A binder for this site on UPF0102 protein VIBNI_A0216, from Gammaproteobacteria, has to handle two kinds of chemistry at once. One target helix mixes lysines and arginine with exposed hydrophobic side chains, and the neighboring strand and loop add aromatic rings. The problem is to cover the nonpolar surface while leaving the charges paired or in water.

All structures and binding changes here come from computational prediction, with nothing measured at the bench.

Target sequence: MKLFNRRALGEKYEALASKHLIGKGLSLIESNFNTKVGELDLIMSEQNTLVFVEVKYRKQSQFGHAAEMVTPAKQKKIVKTAMLWLRKNNLSPYNTDFRFDVVAIHDNGRDIEWIKNAITQG

Starting binder: MRREERERRRRRRRRFLELARYFKEEMQEYIREKKNGDDDVDEDERELEEIFPDFLEEYDKIEKEEKEEEEQ

Folding the sequences together gives this model.
Amino acid sequence: MKLFNRRALGEKYEALASKHLIGKGLSLIESNFNTKVGELDLIMSEQNTLVFVEVKYRKQSQFGHAAEMVTPAKQKKIVKTAMLWLRKNNLSPYNTDFRFDVVAIHDNGRDIEWIKNAITQG
Amino acid sequence: MRREERERRRRRRRRFLELARYFKEEMQEYIREKKNGDDDVDEDERELEEIFPDFLEEYDKIEKEEKEEEEQ
């Protein structure tokens, strides 16, 4: 349990991000898809598009640094884990519309930034 | 095929190629590193290894189709 406080904090902000996106019209499919090859925070849908969401929490002064939200190494792991999720759900990555978004939560949840298509920068 | 459907399929193909390159690179590195101690492969890792050959074949096909359309 030595990482319990980090997990509880992460689940709090993931719940806040989920509520925020549901209020924007998205539907929650699954949260906290954890595997040996990686983790997906939120898996949602917007109409017929799957939306894989990475949730970040940052201090207010760091607001607006989108290029530092998800590192290239993290991006690769998120994409790899999403391919596994699609496989387990019998979905083809070739015939399924999907994208990767980031939700950045600042100031103890008072500021929420939603960045669409945040993981396509090569 | 209608022009709208052709354009939608082309956009999906391009999006797939952008994201799939990350998966291709990550799996190629994983396979190189796994060479040692590969008898203890986790079930999730095994599933990724199972889909990668088919993924790579489809990636190469889609990449070839995209290049041919760009040349025309």

The binder lays two helices across the site. The first puts F16, L19, Y22 and F23 on the target's nonpolar surface and points E25 and E26 at target K76 and K80. The second brings D44, E47, L48 and I51 to the region around target V37, L84, R87 and K88. Changes always refer to binder residues, and each variant is compared with the baseline, the best design up to that point.

R12->K is predicted to bind more tightly and becomes the baseline. The arginine lies against target N95 and forms a salt bridge with D97. Lysine keeps that bridge and packs against D97 itself, while binder Y22 picks up a contact with target Q121. The smaller cation may fit more easily beside the acid.

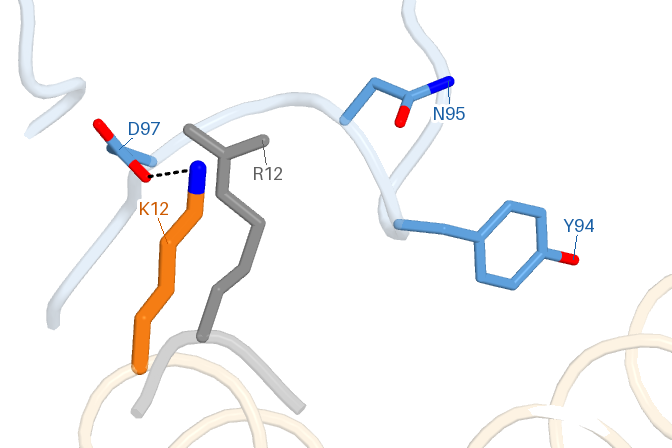
R12->K near target Y94, N95 and D97, with the old side chain in gray, the new one in orange and target residues in blue. Dashes in these pictures mark polar contacts in a single prediction; the text goes by what most predictions agree on, which may be fewer bonds.

With F16->L/L19->Y, predicted affinity is essentially unchanged, so the baseline stays. Leucine at 16 retains target Y94 but gives up P93 and F98, and tyrosine at 19 meets target F98 and F100 just as leucine does. New contacts with target K76 and K80 may offset the lost coverage.

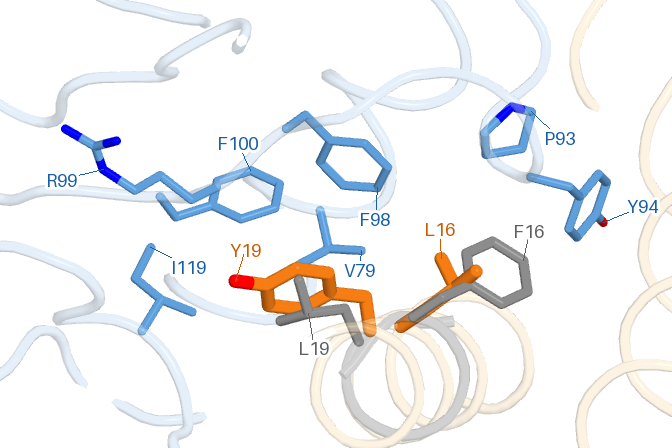
L19->Y and F16->L with target P93, Y94, F98 and F100.

F23->P/L48->I/F55->M is predicted to bind far more weakly. No reliable complex emerges, so there are no new contacts to inspect. In the baseline, F23 covers target K80 and M83, L48 touches target V37, K80 and L84, and F55 has no consistent partner. Proline is a natural suspect because it removes a ring and disrupts helical hydrogen bonding, but the other changes could contribute.

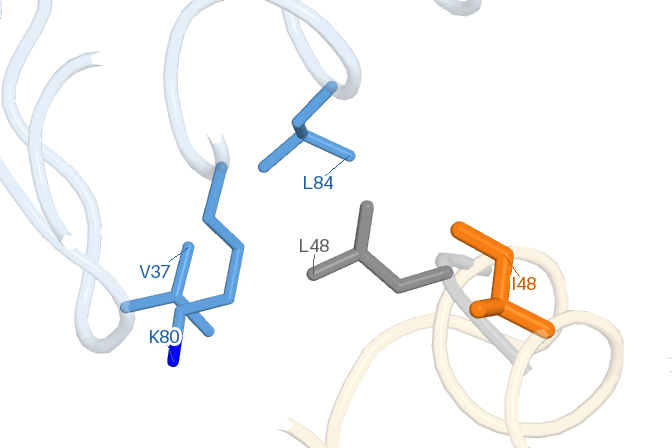
L48->I laid onto the baseline pose, beside target V37, K80 and L84.

Predicted affinity increases with D42->S/E47->L/D54->E, and all three are carried forward. Serine in the binder's loop stays against target K36. Position 47 trades its salt bridge with target K88 for packing across L84, R87 and K88, which makes chemical sense because arginine and lysine have long nonpolar stems. Glutamate at 54, one carbon longer than aspartate, now reaches target R87 for a salt bridge. The credit cannot be divided among them.

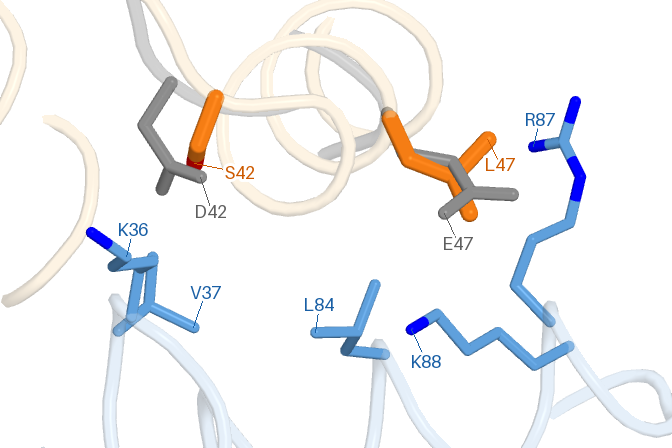
E47->L and D42->S with target K36, L84, R87 and K88.

For I51->V, predicted affinity decreases. Valine still touches target R87, and the one contact lost is elsewhere, between binder L19 and target T120. Removing a methyl group probably loosens the packing, though the contacts do not establish that.

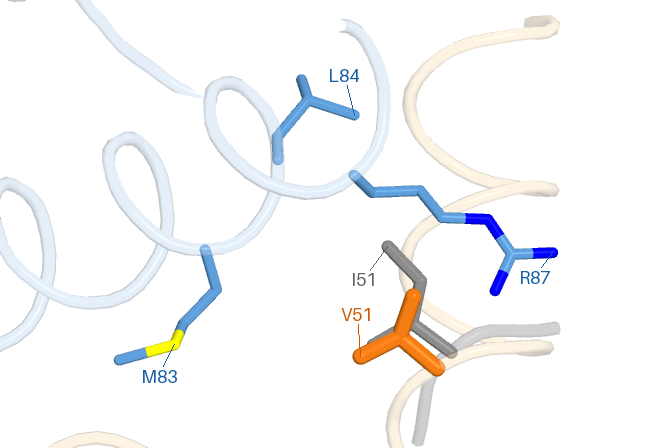
I51->V beside target M83, L84 and R87.

R9->K/Y22->H/L47->E is predicted to bind more weakly. Y22 rests on target K76, V79 and I119 and hydrogen bonds to the I119 backbone, whereas histidine holds no lasting contact. Glutamate at 47 restores the bridge to target K88 but leaves R87, and position 9 loses only a glancing touch on target Y94. The lost packing at 22 and 47 seems the likeliest cause.

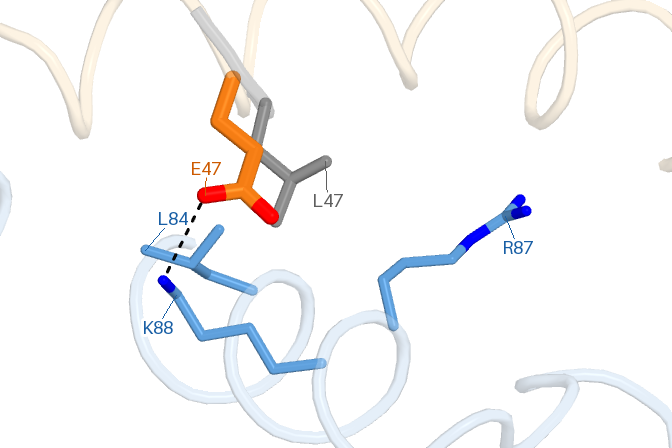
L47->E with target L84, R87 and K88.

R15->H/L19->M leaves predicted affinity about where it was and is not kept. Histidine swaps a hydrogen bond to target N117 for one to the F98 backbone and also touches T120. Methionine lets go of T120 but still covers target F98 and F100, suggesting that this aromatic patch accepts more than one hydrophobic shape.

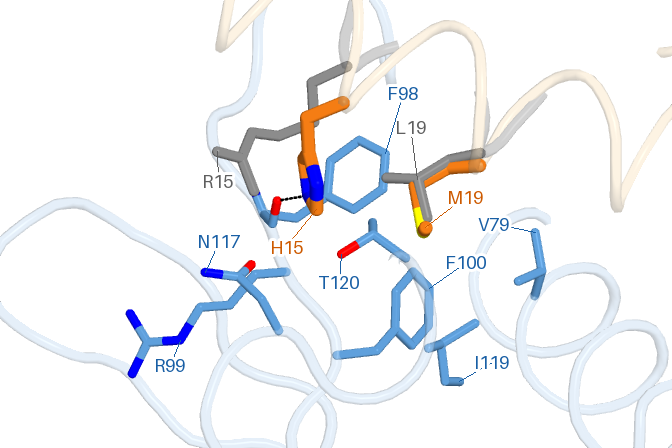
L19->M and R15->H near target F98, F100, N117 and T120.

A single change, E26->Q, decreases predicted affinity. Glutamate lies along target K76 and K80 and forms a salt bridge with K80. Glutamine, similar in size but neutral, keeps only K76. The neighboring bridge from binder E25 to K76 also disappears, as do the contacts of binder M27 with K80 and L47 with R87. The negative charge appears to help seat the helix against these lysines.

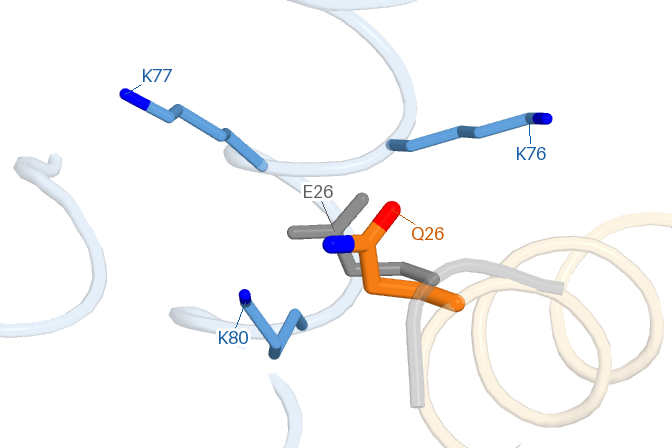
E26->Q facing target K76, K77 and K80.

Predicted affinity falls sharply with E18->D/D44->S. The model cannot place this binder with confidence. E18 only grazes the target's C-terminal tail, while D44 packs against target T35 and L84 and pairs with K88. Serine cannot supply that charge, making position 44 the more plausible cause.

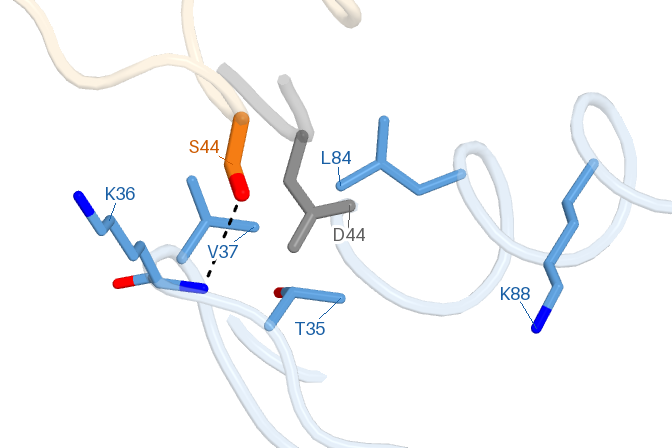
D44->S near target T35, K36, L84 and K88.

F16->Y/L19->E/Y22->K is also predicted to bind much more weakly. Again no dependable complex is found. The original residues cover target P93, Y94, F98, F100 and V79, and the variant makes this face of the binder considerably more polar. Burying glutamate against phenylalanines should be costly, and lysine at 22 could repel target K76, but neither effect is isolated.

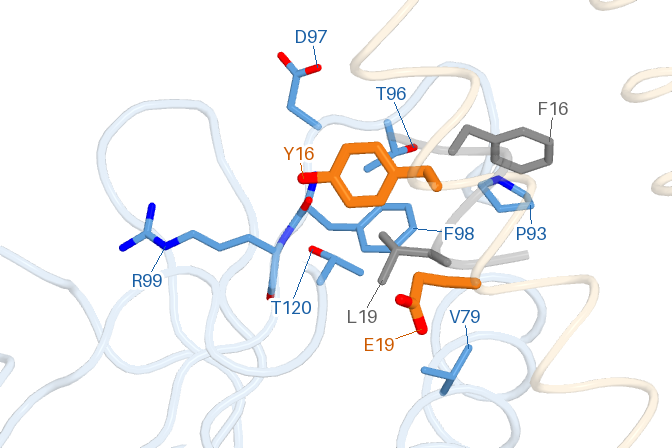
F16->Y and L19->E laid onto the baseline pose, near target V79, P93 and F98.

E25->Y/E45->P/I62->V brings a large decrease in predicted affinity. With the binding geometry uncertain, only the old contacts offer clues. Tyrosine cannot reproduce E25's salt bridge with target K76, and valine offers target Y94 less surface than isoleucine. E45 hardly meets target V37, but proline there might distort the helix beside binder D44.

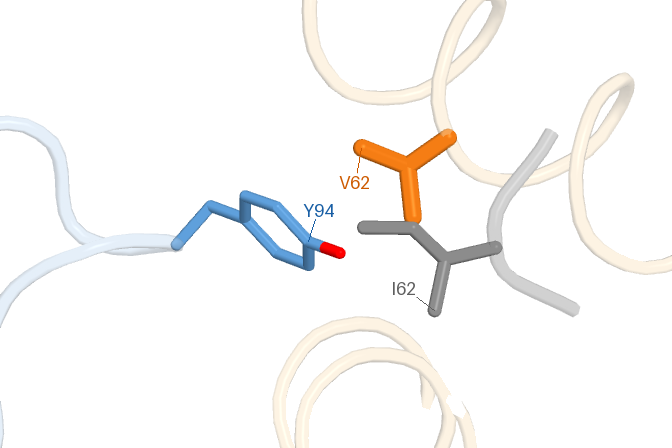
I62->V beside target Y94.

R15->K/L19->F/I62->M makes no appreciable difference to predicted affinity, and the baseline holds. Phenylalanine at 19 keeps target F98 and F100 and adds V79 and M83 in place of T120. Meanwhile, lysine loses the hydrogen bond to target N117, and methionine only brushes target Y94. Gains and losses may be cancelling.

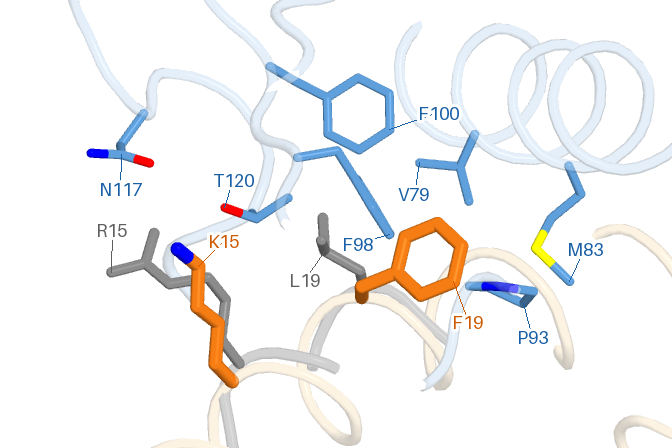
L19->F and R15->K with target V79, M83, F98, F100 and N117.

F16->A/L47->H is predicted to bind far more weakly. No convincing complex forms in the model. Alanine removes the ring that covers target P93 and Y94, and histidine puts a polar ring where leucine lies across target L84, R87 and K88. Nonpolar packing is probably damaged on both binder helices.

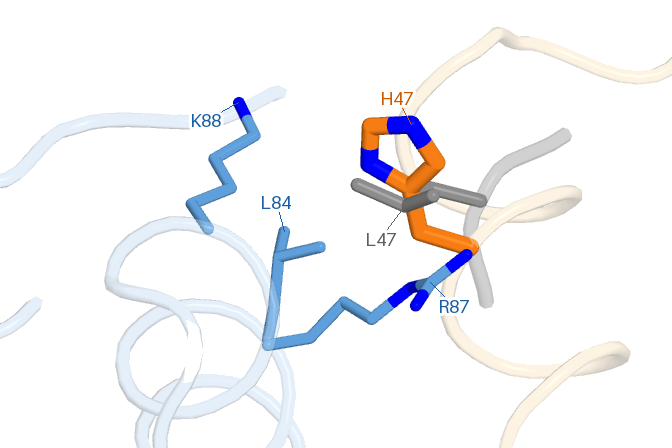
L47->H with target L84, R87 and K88.

With R13->H/D44->S, predicted affinity drops steeply. The binder's placement is again unresolved. R13 normally rests on target Y94, so its replacement may matter. Still, both variants containing D44->S fare badly, which strengthens the case for aspartate beside target K88.

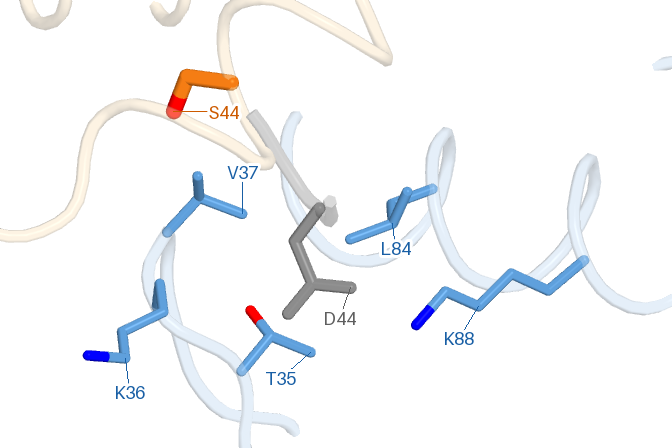
D44->S laid onto the baseline pose, near target T35, L84 and K88.

L48->V alone causes a large decrease in predicted affinity. Leucine reaches between target V37, K80 and L84, while the valine variant has no trustworthy bound position. Valine is shorter, branches next to the backbone and is less comfortable in a helix, so being hydrophobic does not seem to be enough here.

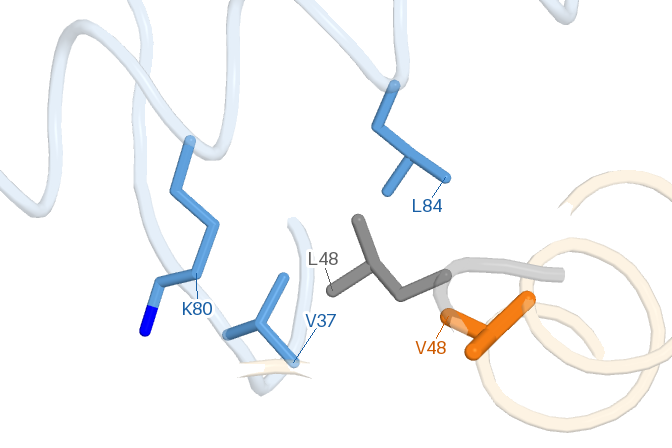
L48->V among target V37, K80 and L84.

E18->D/E65->M is predicted to bind much more tightly and becomes the baseline. Where glutamate skims target T120, Q121 and G122, the shorter aspartate hydrogen bonds to the Q121 backbone. Binder K12 gains packing and a hydrogen bond with target N95, and binder L19 shifts from target T120 to V79. Position 65 has no stable target contact before or after, so any contribution from methionine is unexplained. The new backbone bond is an appealing but unproven reason for the gain. This result also points further toward D44->S as the trouble in E18->D/D44->S.

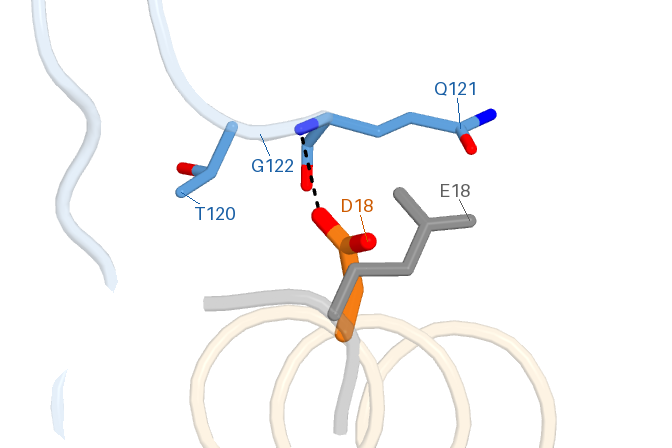
E18->D beside target T120, Q121 and G122.

Y22->F/L48->M/I62->V is predicted to bind much more weakly. Without its hydroxyl, residue 22 keeps target Q75, K76 and V79 but loses I119 and T120, including the backbone hydrogen bond. Binder D18 also releases target Q121. Methionine at 48 adds target L84 to V37 and K80, and valine at 62 still touches target Y94. The loosened hold on the target's tail could matter, but it cannot be pinned on one change.

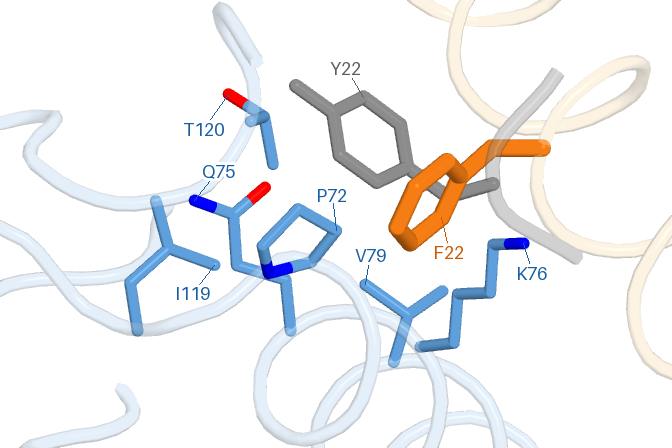
Y22->F near target Q75, K76, V79, I119 and T120.

Taken by itself, L48->M greatly decreases predicted affinity. Methionine keeps target V37 and K80 and adds L84, yet more distant contacts vanish: binder D18's bond to Q121, Y22's packing on I119 and K12's packing on N95. A different shape at 48 may shift the whole binder. This change could account for the preceding variant's drop, leaving the cost of Y22->F unknown.

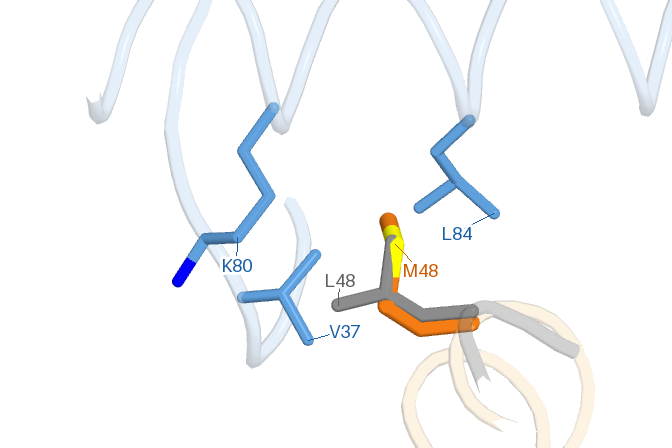
L48->M among target V37, K80 and L84.

Predicted affinity decreases substantially with F16->Y/I51->V. Tyrosine keeps target P93 and Y94, but valine loses target L84 and retains only R87. Binder K12 also comes away from target Y94 and N95. I51->V already lowers predicted affinity on an earlier baseline, and the added hydroxyl at 16 may compound that.

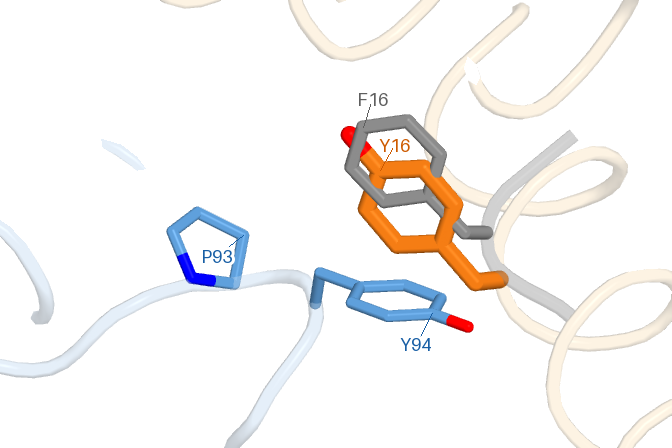
F16->Y beside target P93 and Y94.

The best design overall carries R12->K/E18->D/D42->S/E47->L/D54->E/E65->M. It has a confidently modelled interface and is predicted to bind far more tightly than the starting binder.

Final binder: MRREERERRRRKRRRFLDLARYFKEEMQEYIREKKNGDDDVSEDERLLEEIFPEFLEEYDKIEKMEKEEEEQ

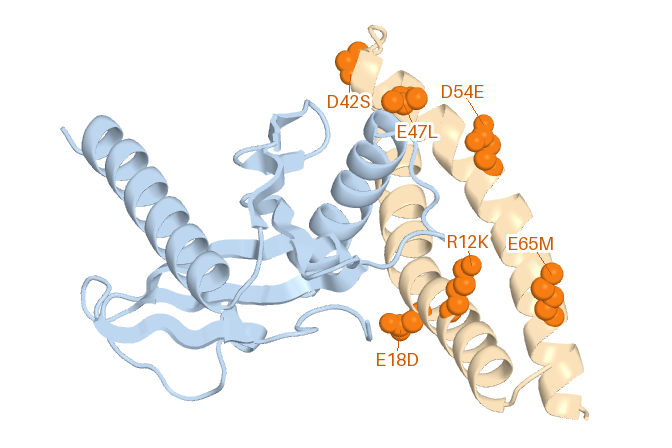
The final complex, with the target in pale blue, the binder in pale orange and side chains that differ from the start as orange spheres.

For this target, the predictions favor a closely fitted hydrophobic face bordered by well-placed charges. On the binder's first helix, that means F16 over target P93 and Y94, Y22 between target V79 and the I119 backbone, and F23 against target K80 and M83. Position 19 appears more flexible, since leucine, methionine, phenylalanine and tyrosine all cover target F98 and F100 in designs of similar predicted affinity. On the second helix, single changes favor leucine at 48 over valine or methionine, and isoleucine at 51 over valine. Leucine at 47 also appears well suited to target L84 and the stems of R87 and K88.

Around that face, the predictions favor glutamate at 26 for target K80 and lysine at 12 near target N95 and D97. Combined changes give less direct support to binder D44 for target K88, E25 for K76, E54 for R87 and D18 for the Q121 backbone. They argue against neutralizing the acids at 26 and 44, putting charges or prolines into the hydrophobic face, and assuming that one nonpolar side chain can stand in for another at 48 or 51.